The binder covers a surface of helix and loops on nor-1, an aflatoxin biosynthesis ketoreductase from Leotiomycetes. Nonpolar side chains and exposed backbone make up much of this site, with charged residues scattered among them.

Target sequence: MSGLTYVITGANRGIGKGLLTALITRPNTTIIAAVRDTSAATKSLSSVPVGKDSKIIIVKLDATVDSDPAAAVNELKSKHNITKVDILLSNAGLLDTIAPVLETTPDAVRRHIQVNTIGPLTLIQAFMPLLLASESPKFLVISSTIGSIADMESFQAPFFACGMSKAAVNYLVRKIAFENPKVVSAAFHPGWVQTDMGTTAALGVGLTEAPMTLEASVEGIVKLIDGASLEKTGTFTAVSGDPVPW

Starting minibinder, 73 residues: MADSVLSPESRERLRKSPEGQIAVAALAQGDDDDDEEDKERLFESFVRWLEKNGFLDNDDDAEALRKLFREAS

In silico complex, binder last:
Amino acid sequence: MSGLTYVITGANRGIGKGLLTALITRPNTTIIAAVRDTSAATKSLSSVPVGKDSKIIIVKLDATVDSDPAAAVNELKSKHNITKVDILLSNAGLLDTIAPVLETTPDAVRRHIQVNTIGPLTLIQAFMPLLLASESPKFLVISSTIGSIADMESFQAPFFACGMSKAAVNYLVRKIAFENPKVVSAAFHPGWVQTDMGTTAALGVGLTEAPMTLEASVEGIVKLIDGASLEKTGTFTAVSGDPVPW
Amino acid sequence: MADSVLSPESRERLRKSPEGQIAVAALAQGDDDDDEEDKERLFESFVRWLEKNGFLDNDDDAEALRKLFREAS
């Protein structure tokens, strides 16, 4: 059996790099790191231990550039002889605005929609032929509970621009599942993951760190990736394994 | 950090605020040395949110937070 091929957007840092680092230890594994800055990613990923007969391929893919996914597919086919993709993981995302609806600018909304909604759209449009060449194709999106409409009463967050964009990509994930019965399509909530910069800022205002470590989030998401199946297609799941309402 | 920019009263209000806890969690997510514009927008949005919701006692508190962030970057 040939090894699995993964595409991970935003793979040079945070959750994306964590997932790459965990998965690349598997033998016969190809991970395509789709990133905004290939030079920075080459440095960031250069020290990651690589499993037996496994490899990392770095390609340019900026979620703000609608033509980048198609260009990345062309490069993967012509330069790297990639003939299929088994798992397409849309992880790249933006959260840059803390404001309620009435204080959120249209430009903030446009930025979040472009990265968090249109980025995954152009990604799946370009990569669908490579996914359909897999025997078990999966389209997986790192979303967030802030995009859940049903849970809004229980979970109040001042992230209107991001939340709206994640609700929109949740709809995309569900439509892909219904329109493509042979492709697994699912959204995951990674938890609230602590980072070095965020921890410094939180301590500066006298508060504690975020509740989930990067390692715990990565471990949980790897289980969700491995467990994703056609029986569970069109679903939204938290890193804990618990279902999240849309 | 032993010395917070916020007063003890403002820290306690922020700590008890569910929305405030989530706003701080957003800062914990925003660690990206490659995306200076994104980090600056997030931090400025947080400072403005603190001001709007009465967590800063005076105008100097906002500038102290901005200085702290620039020094930590």

All structures and binding changes described here come from computational prediction, not laboratory measurement. Each trial alters the incumbent, the best design so far.

## Trial 1: positions 31 and 34

The binder with p.Asp31Thr + p.Asp34Tyr is a predicted hit comparable to the starting design. In helix 2, Asp31 only grazes the target, whereas Thr31 hydrogen-bonds to target Thr195 and rests against Met197. Tyr34 gives a previously unengaged loop position contacts with target Leu94 and Leu95. Losses elsewhere may offset these gains, and neither substitution is kept.

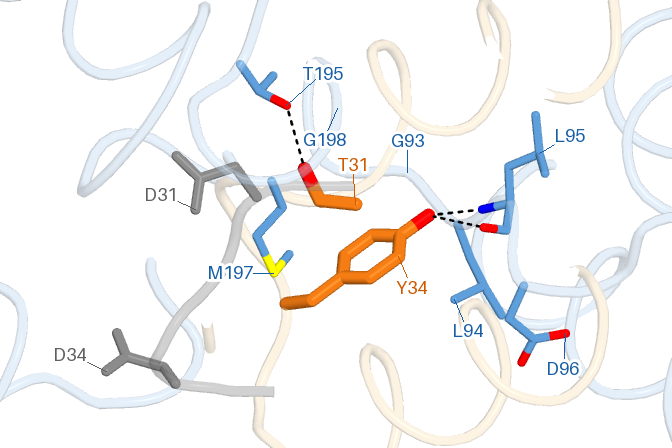
The p.Asp31Thr + p.Asp34Tyr sites, with old side chains gray, new ones orange, and target residues including Leu94, Leu95, Thr195 and Met197 blue. In every panel, a dashed line is a polar contact in that particular model; some don't hold up in repeat predictions, and the text doesn't count them.

## Trial 2: positions 31 and 72

Incorporating p.Asp31Tyr + p.Ala72Met is predicted to boost affinity. Tyr31 lies against target Met197 and Gly198, a patch plausibly better suited to a ring than a carboxylate. In helix 4, Met72 keeps alanine's contact with target Thr200 and also reaches Ala201. Either could be responsible, and both enter the new incumbent.

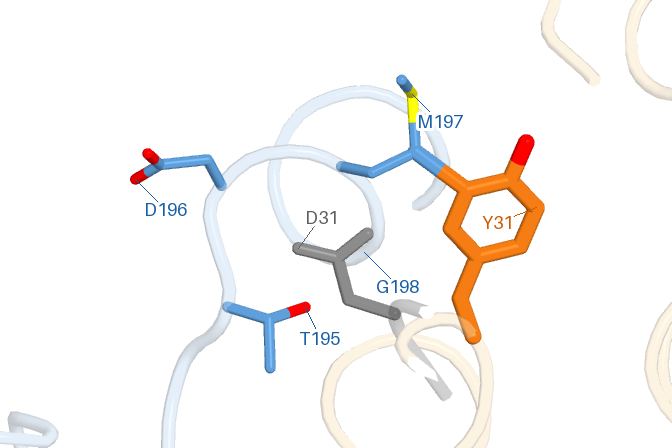
The p.Asp31Tyr site with target Thr195 through Gly198.

## Trial 3: position 19

As long as p.Glu19Lys is included, the binder is expected to track the incumbent closely. Glu19 of helix 2 skims target Gln156 and Pro158, while lysine settles against Gln156. Charge seems to matter little beside these neutral residues, and Glu19 stays.

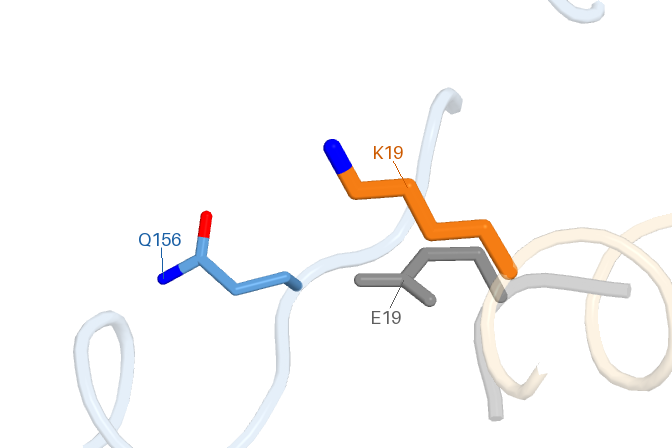
The p.Glu19Lys site with target Gln156.

## Trial 4: positions 28 and 31

In essence, p.Ala28Gln + p.Tyr31Gly pushes predicted binding downward. In helix 2, Gln28 retains alanine's contacts and adds a hydrogen bond to the backbone of target Ala210. Gly31 bonds through its backbone to target Arg13 but gives up tyrosine's packing against Met197 and Gly198. Glycine may also destabilize the helix, although the two substitutions cannot be judged separately. Both are dropped.

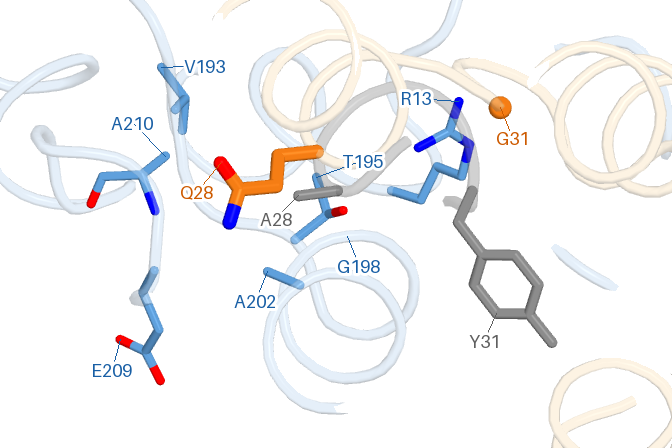
The p.Ala28Gln + p.Tyr31Gly sites with target Arg13, Thr195, Gly198 and Ala210.

## Trial 5: position 25

The modelled grip of the p.Ala25Met variant on the target tightens. Ala25, in helix 2, touches only target Trp192, whereas methionine spans Trp192 and Leu207. Its longer, flexible side chain probably fills nonpolar space that a methyl group leaves open. This variant becomes the incumbent.

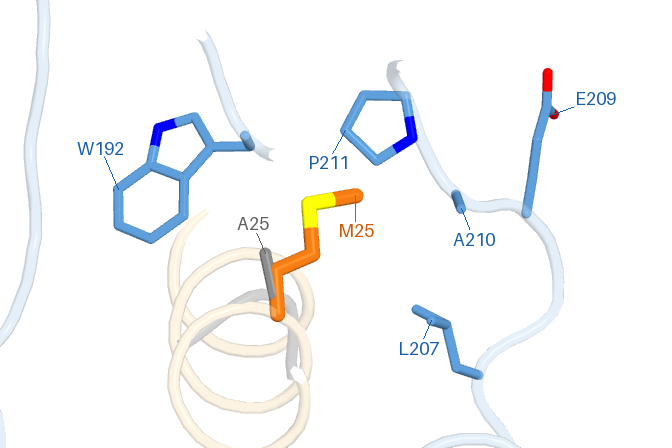
The p.Ala25Met site with target Trp192, Leu207 and Pro211.

## Trial 6: positions 28 and 33

The p.Ala28Leu + p.Asp33Met variant's computed affinity for the target increases. Ala28 makes only glancing contact in the incumbent, but Leu28 nestles among target Trp192, Thr199 and Pro211, its backbone hydrogen-bonded to Thr195. Loop residue 33 hardly meets the target before or after. Leucine's packing is the likelier explanation, though removing a charge at 33 could contribute. Both substitutions are carried forward.

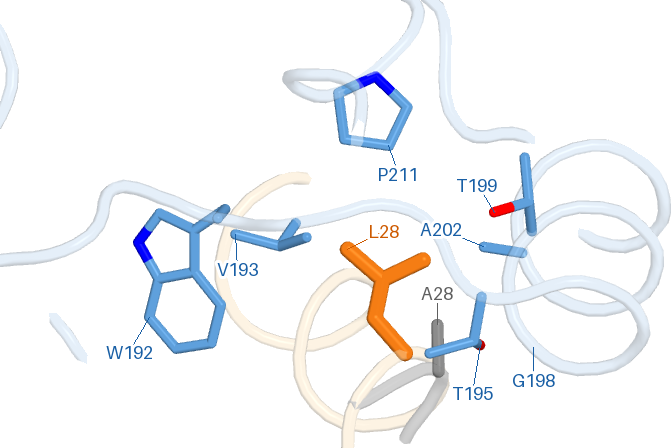
The p.Ala28Leu site with target Trp192, Thr195, Thr199 and Pro211.

## Trial 7: position 21

The binder with p.Gln21Arg is a weaker predicted hit than the incumbent. Gln21, in helix 2, hydrogen-bonds to the target backbone at Gly206 and Thr208 and to the Thr208 side chain, while leaning on Leu207. Arginine trades all this for a salt bridge with target Glu209, apparently too little compensation. Gln21 stays.

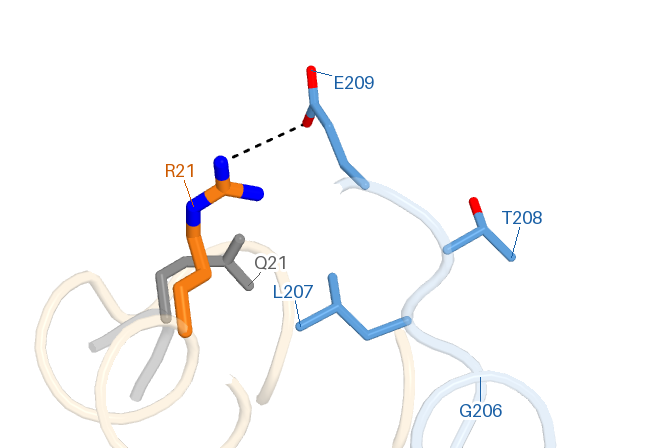
The p.Gln21Arg site with target Gly206 through Glu209.

## Trial 8: position 32

Incorporating p.Asp32Leu is predicted to leave affinity about the same. Asp32, in helix 2, holds target Arg13 by a salt bridge and a backbone hydrogen bond. Leucine loses both, keeps contact with target Thr195 and adds Gly14. Packing may substitute for polar bonding here, and the incumbent stands.

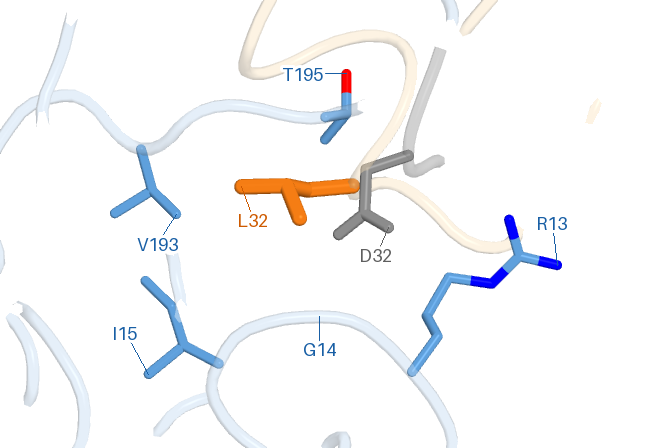
The p.Asp32Leu site with target Arg13, Gly14 and Thr195.

## Trial 9: positions 26 and 42

With p.Ala26Leu + p.Leu42Asn included, the binder is expected to underperform the incumbent by a wide margin. Ala26 of helix 2 and Leu42 of helix 3 both touch target Ile98, and neither replacement does. Leu26 still meets target Phe159, while Asn42 exchanges a hydrogen bond to the backbone of target Asp96 for one to Leu95. Extra bulk at 26, polarity at 42, or both probably disrupt a hydrophobic cluster. The pair is discarded.

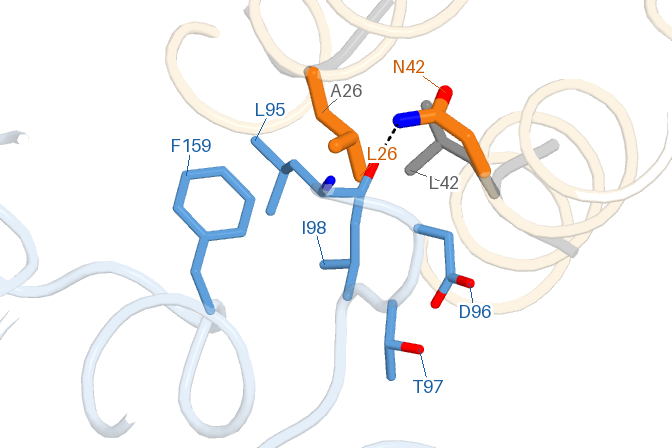
The p.Ala26Leu + p.Leu42Asn sites with target Leu95, Asp96, Ile98 and Phe159.

## Trial 10: position 4

Basically, p.Ser4Pro moves predicted binding in neither direction. Ser4, in the binder's opening loop, merely brushes target Gly204, and proline makes no lasting contact. There seems little to lose, and the incumbent remains.

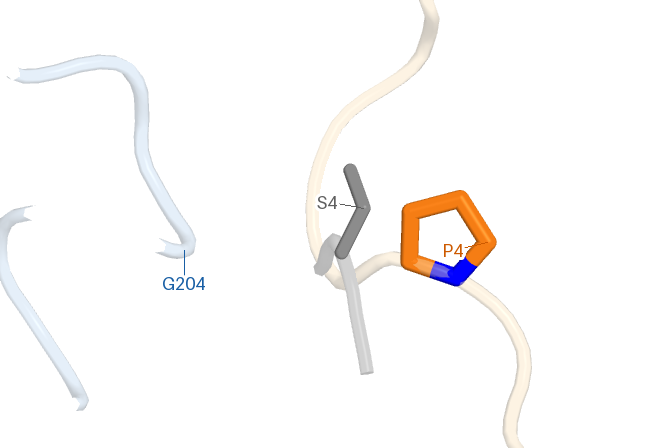
The p.Ser4Pro site with target Gly204.

## Trial 11: position 4

The modelled grip of the p.Ser4Asn variant neither tightens nor loosens. Asparagine can hydrogen-bond much as serine can, yet finds no steady partner to replace the faint contact with target Gly204. The position again appears peripheral, and Ser4 is retained.

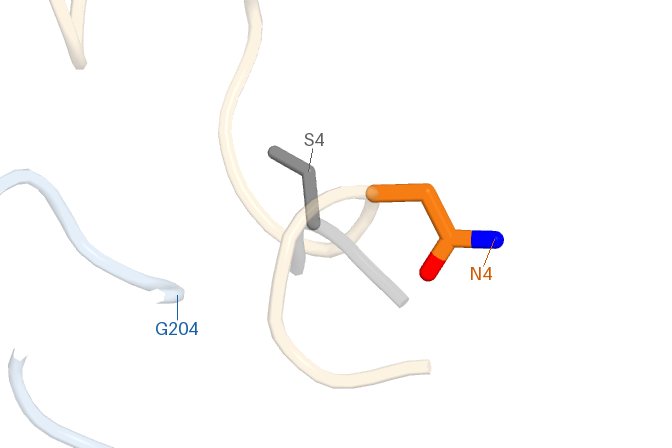
The p.Ser4Asn site with target Gly204.

## Trial 12: positions 19 and 21

The p.Glu19Gln + p.Gln21Arg variant's computed affinity decreases. Glu19 rests against target Pro158 in this incumbent, but glutamine only skims it. Arg21 forfeits the hydrogen bonds to target Gly206 and Thr208, this time without a salt bridge. Trial 7 suggests that arginine alone could account for the decline. Neither is kept.

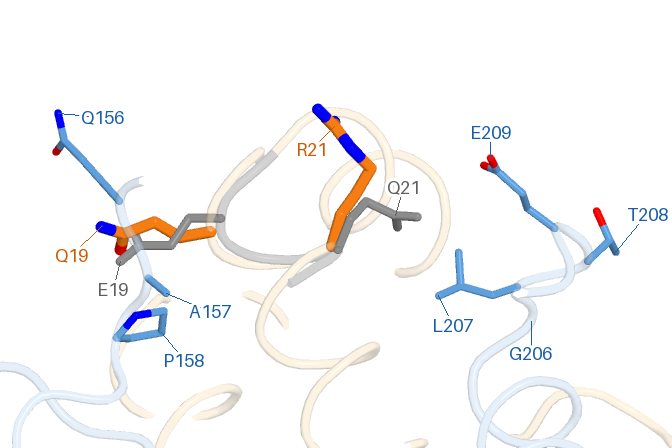
The p.Glu19Gln + p.Gln21Arg sites with target Gln156 through Pro158 and Gly206 through Glu209.

## Trial 13: positions 11 and 15

The binder with p.Arg11Gln + p.Arg15Leu is a far weaker predicted hit than the incumbent. In helix 1, Arg11 hydrogen-bonds to the backbone of target Gly204, and Arg15 lies against target Thr208. Their replacements touch target Gly206 and Leu207, respectively. Binder Gln21 also loses its bonds to the target backbone, so the arginines may help hold this region in register. Both are retained, their individual roles unresolved.

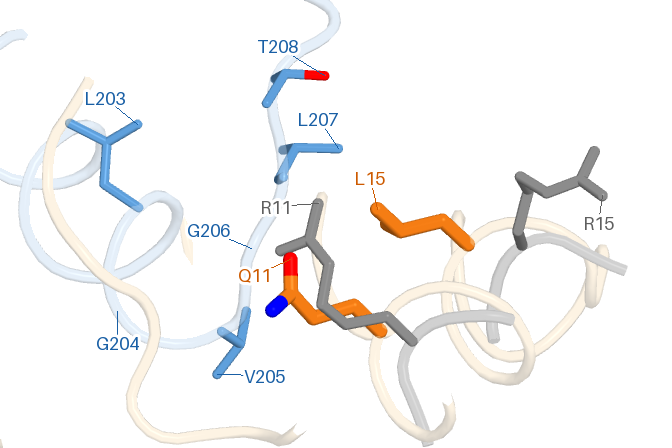
The p.Arg11Gln + p.Arg15Leu sites with target Leu203 through Thr208.

## Trial 14: positions 19 and 27

Incorporating p.Glu19Gly + p.Leu27Trp is predicted to reduce affinity. Leu27 of helix 2 fits against target Ala201 and Ala202, whereas tryptophan only grazes Ala201 and Val205, and binder Leu28 loses target Trp192 and Thr199. The ring may be too bulky, but Gly19 also loosens contact with target Pro158 and could weaken the helix. The incumbent stands.

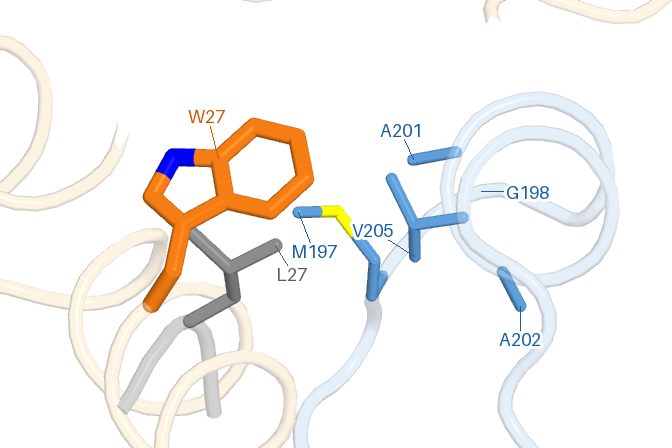
The p.Leu27Trp site with target Ala201, Ala202 and Val205.

## Trial 15: position 28

As long as p.Leu28Gln is included, the binder is expected to underperform the incumbent. Glutamine leaves leucine's niche among target Trp192, Thr199 and Pro211 for other contacts, including a hydrogen bond to the backbone of target Ala210. Nonpolar packing appears worth more here, and Leu28 stays.

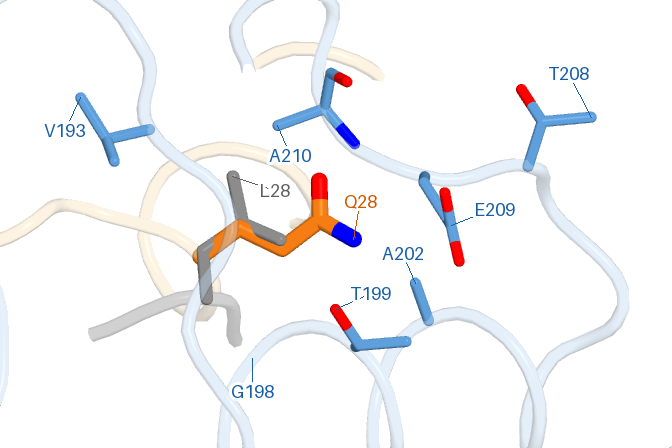
The p.Leu28Gln site with target Gly198, Ala202, Glu209 and Ala210.

## What the target wants

The best design, from trial 6, carries p.Ala25Met + p.Ala28Leu + p.Asp31Tyr + p.Asp33Met + p.Ala72Met. It is predicted to bind far better than the start, with a confidently modelled interface.

Final sequence: MADSVLSPESRERLRKSPEGQIAVMALLQGYDMDDEEDKERLFESFVRWLEKNGFLDNDDDAEALRKLFREMS

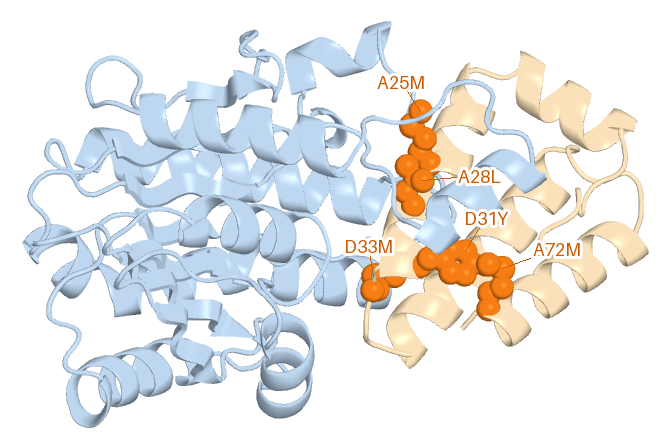
The whole final complex, with the target pale blue, the binder pale orange, and side chains that differ from the start as orange spheres.

The predictions favor a nonpolar face on binder helix 2, with Met25 and Leu28 against target Trp192. On evidence from paired substitutions only, they also favor an aromatic residue at 31 beside target Met197, leucine at 27, and a small Ala26 with a hydrophobic Leu42 around target Ile98. Along target Gly204 through Thr208, they prefer polar partners: the amide of binder Gln21, apparently supported by Arg11, Arg15 or both.

Binder positions 4, 19 and 32 tolerate the single substitutions tried, without predicted gain. The predictions disfavor arginine at 21, glutamine at 28 and, less certainly, glycine within helix 2, extra bulk at 26 or 27, and a polar residue at 42. At this site, a new hydrogen bond or salt bridge should be weighed against the contacts it displaces.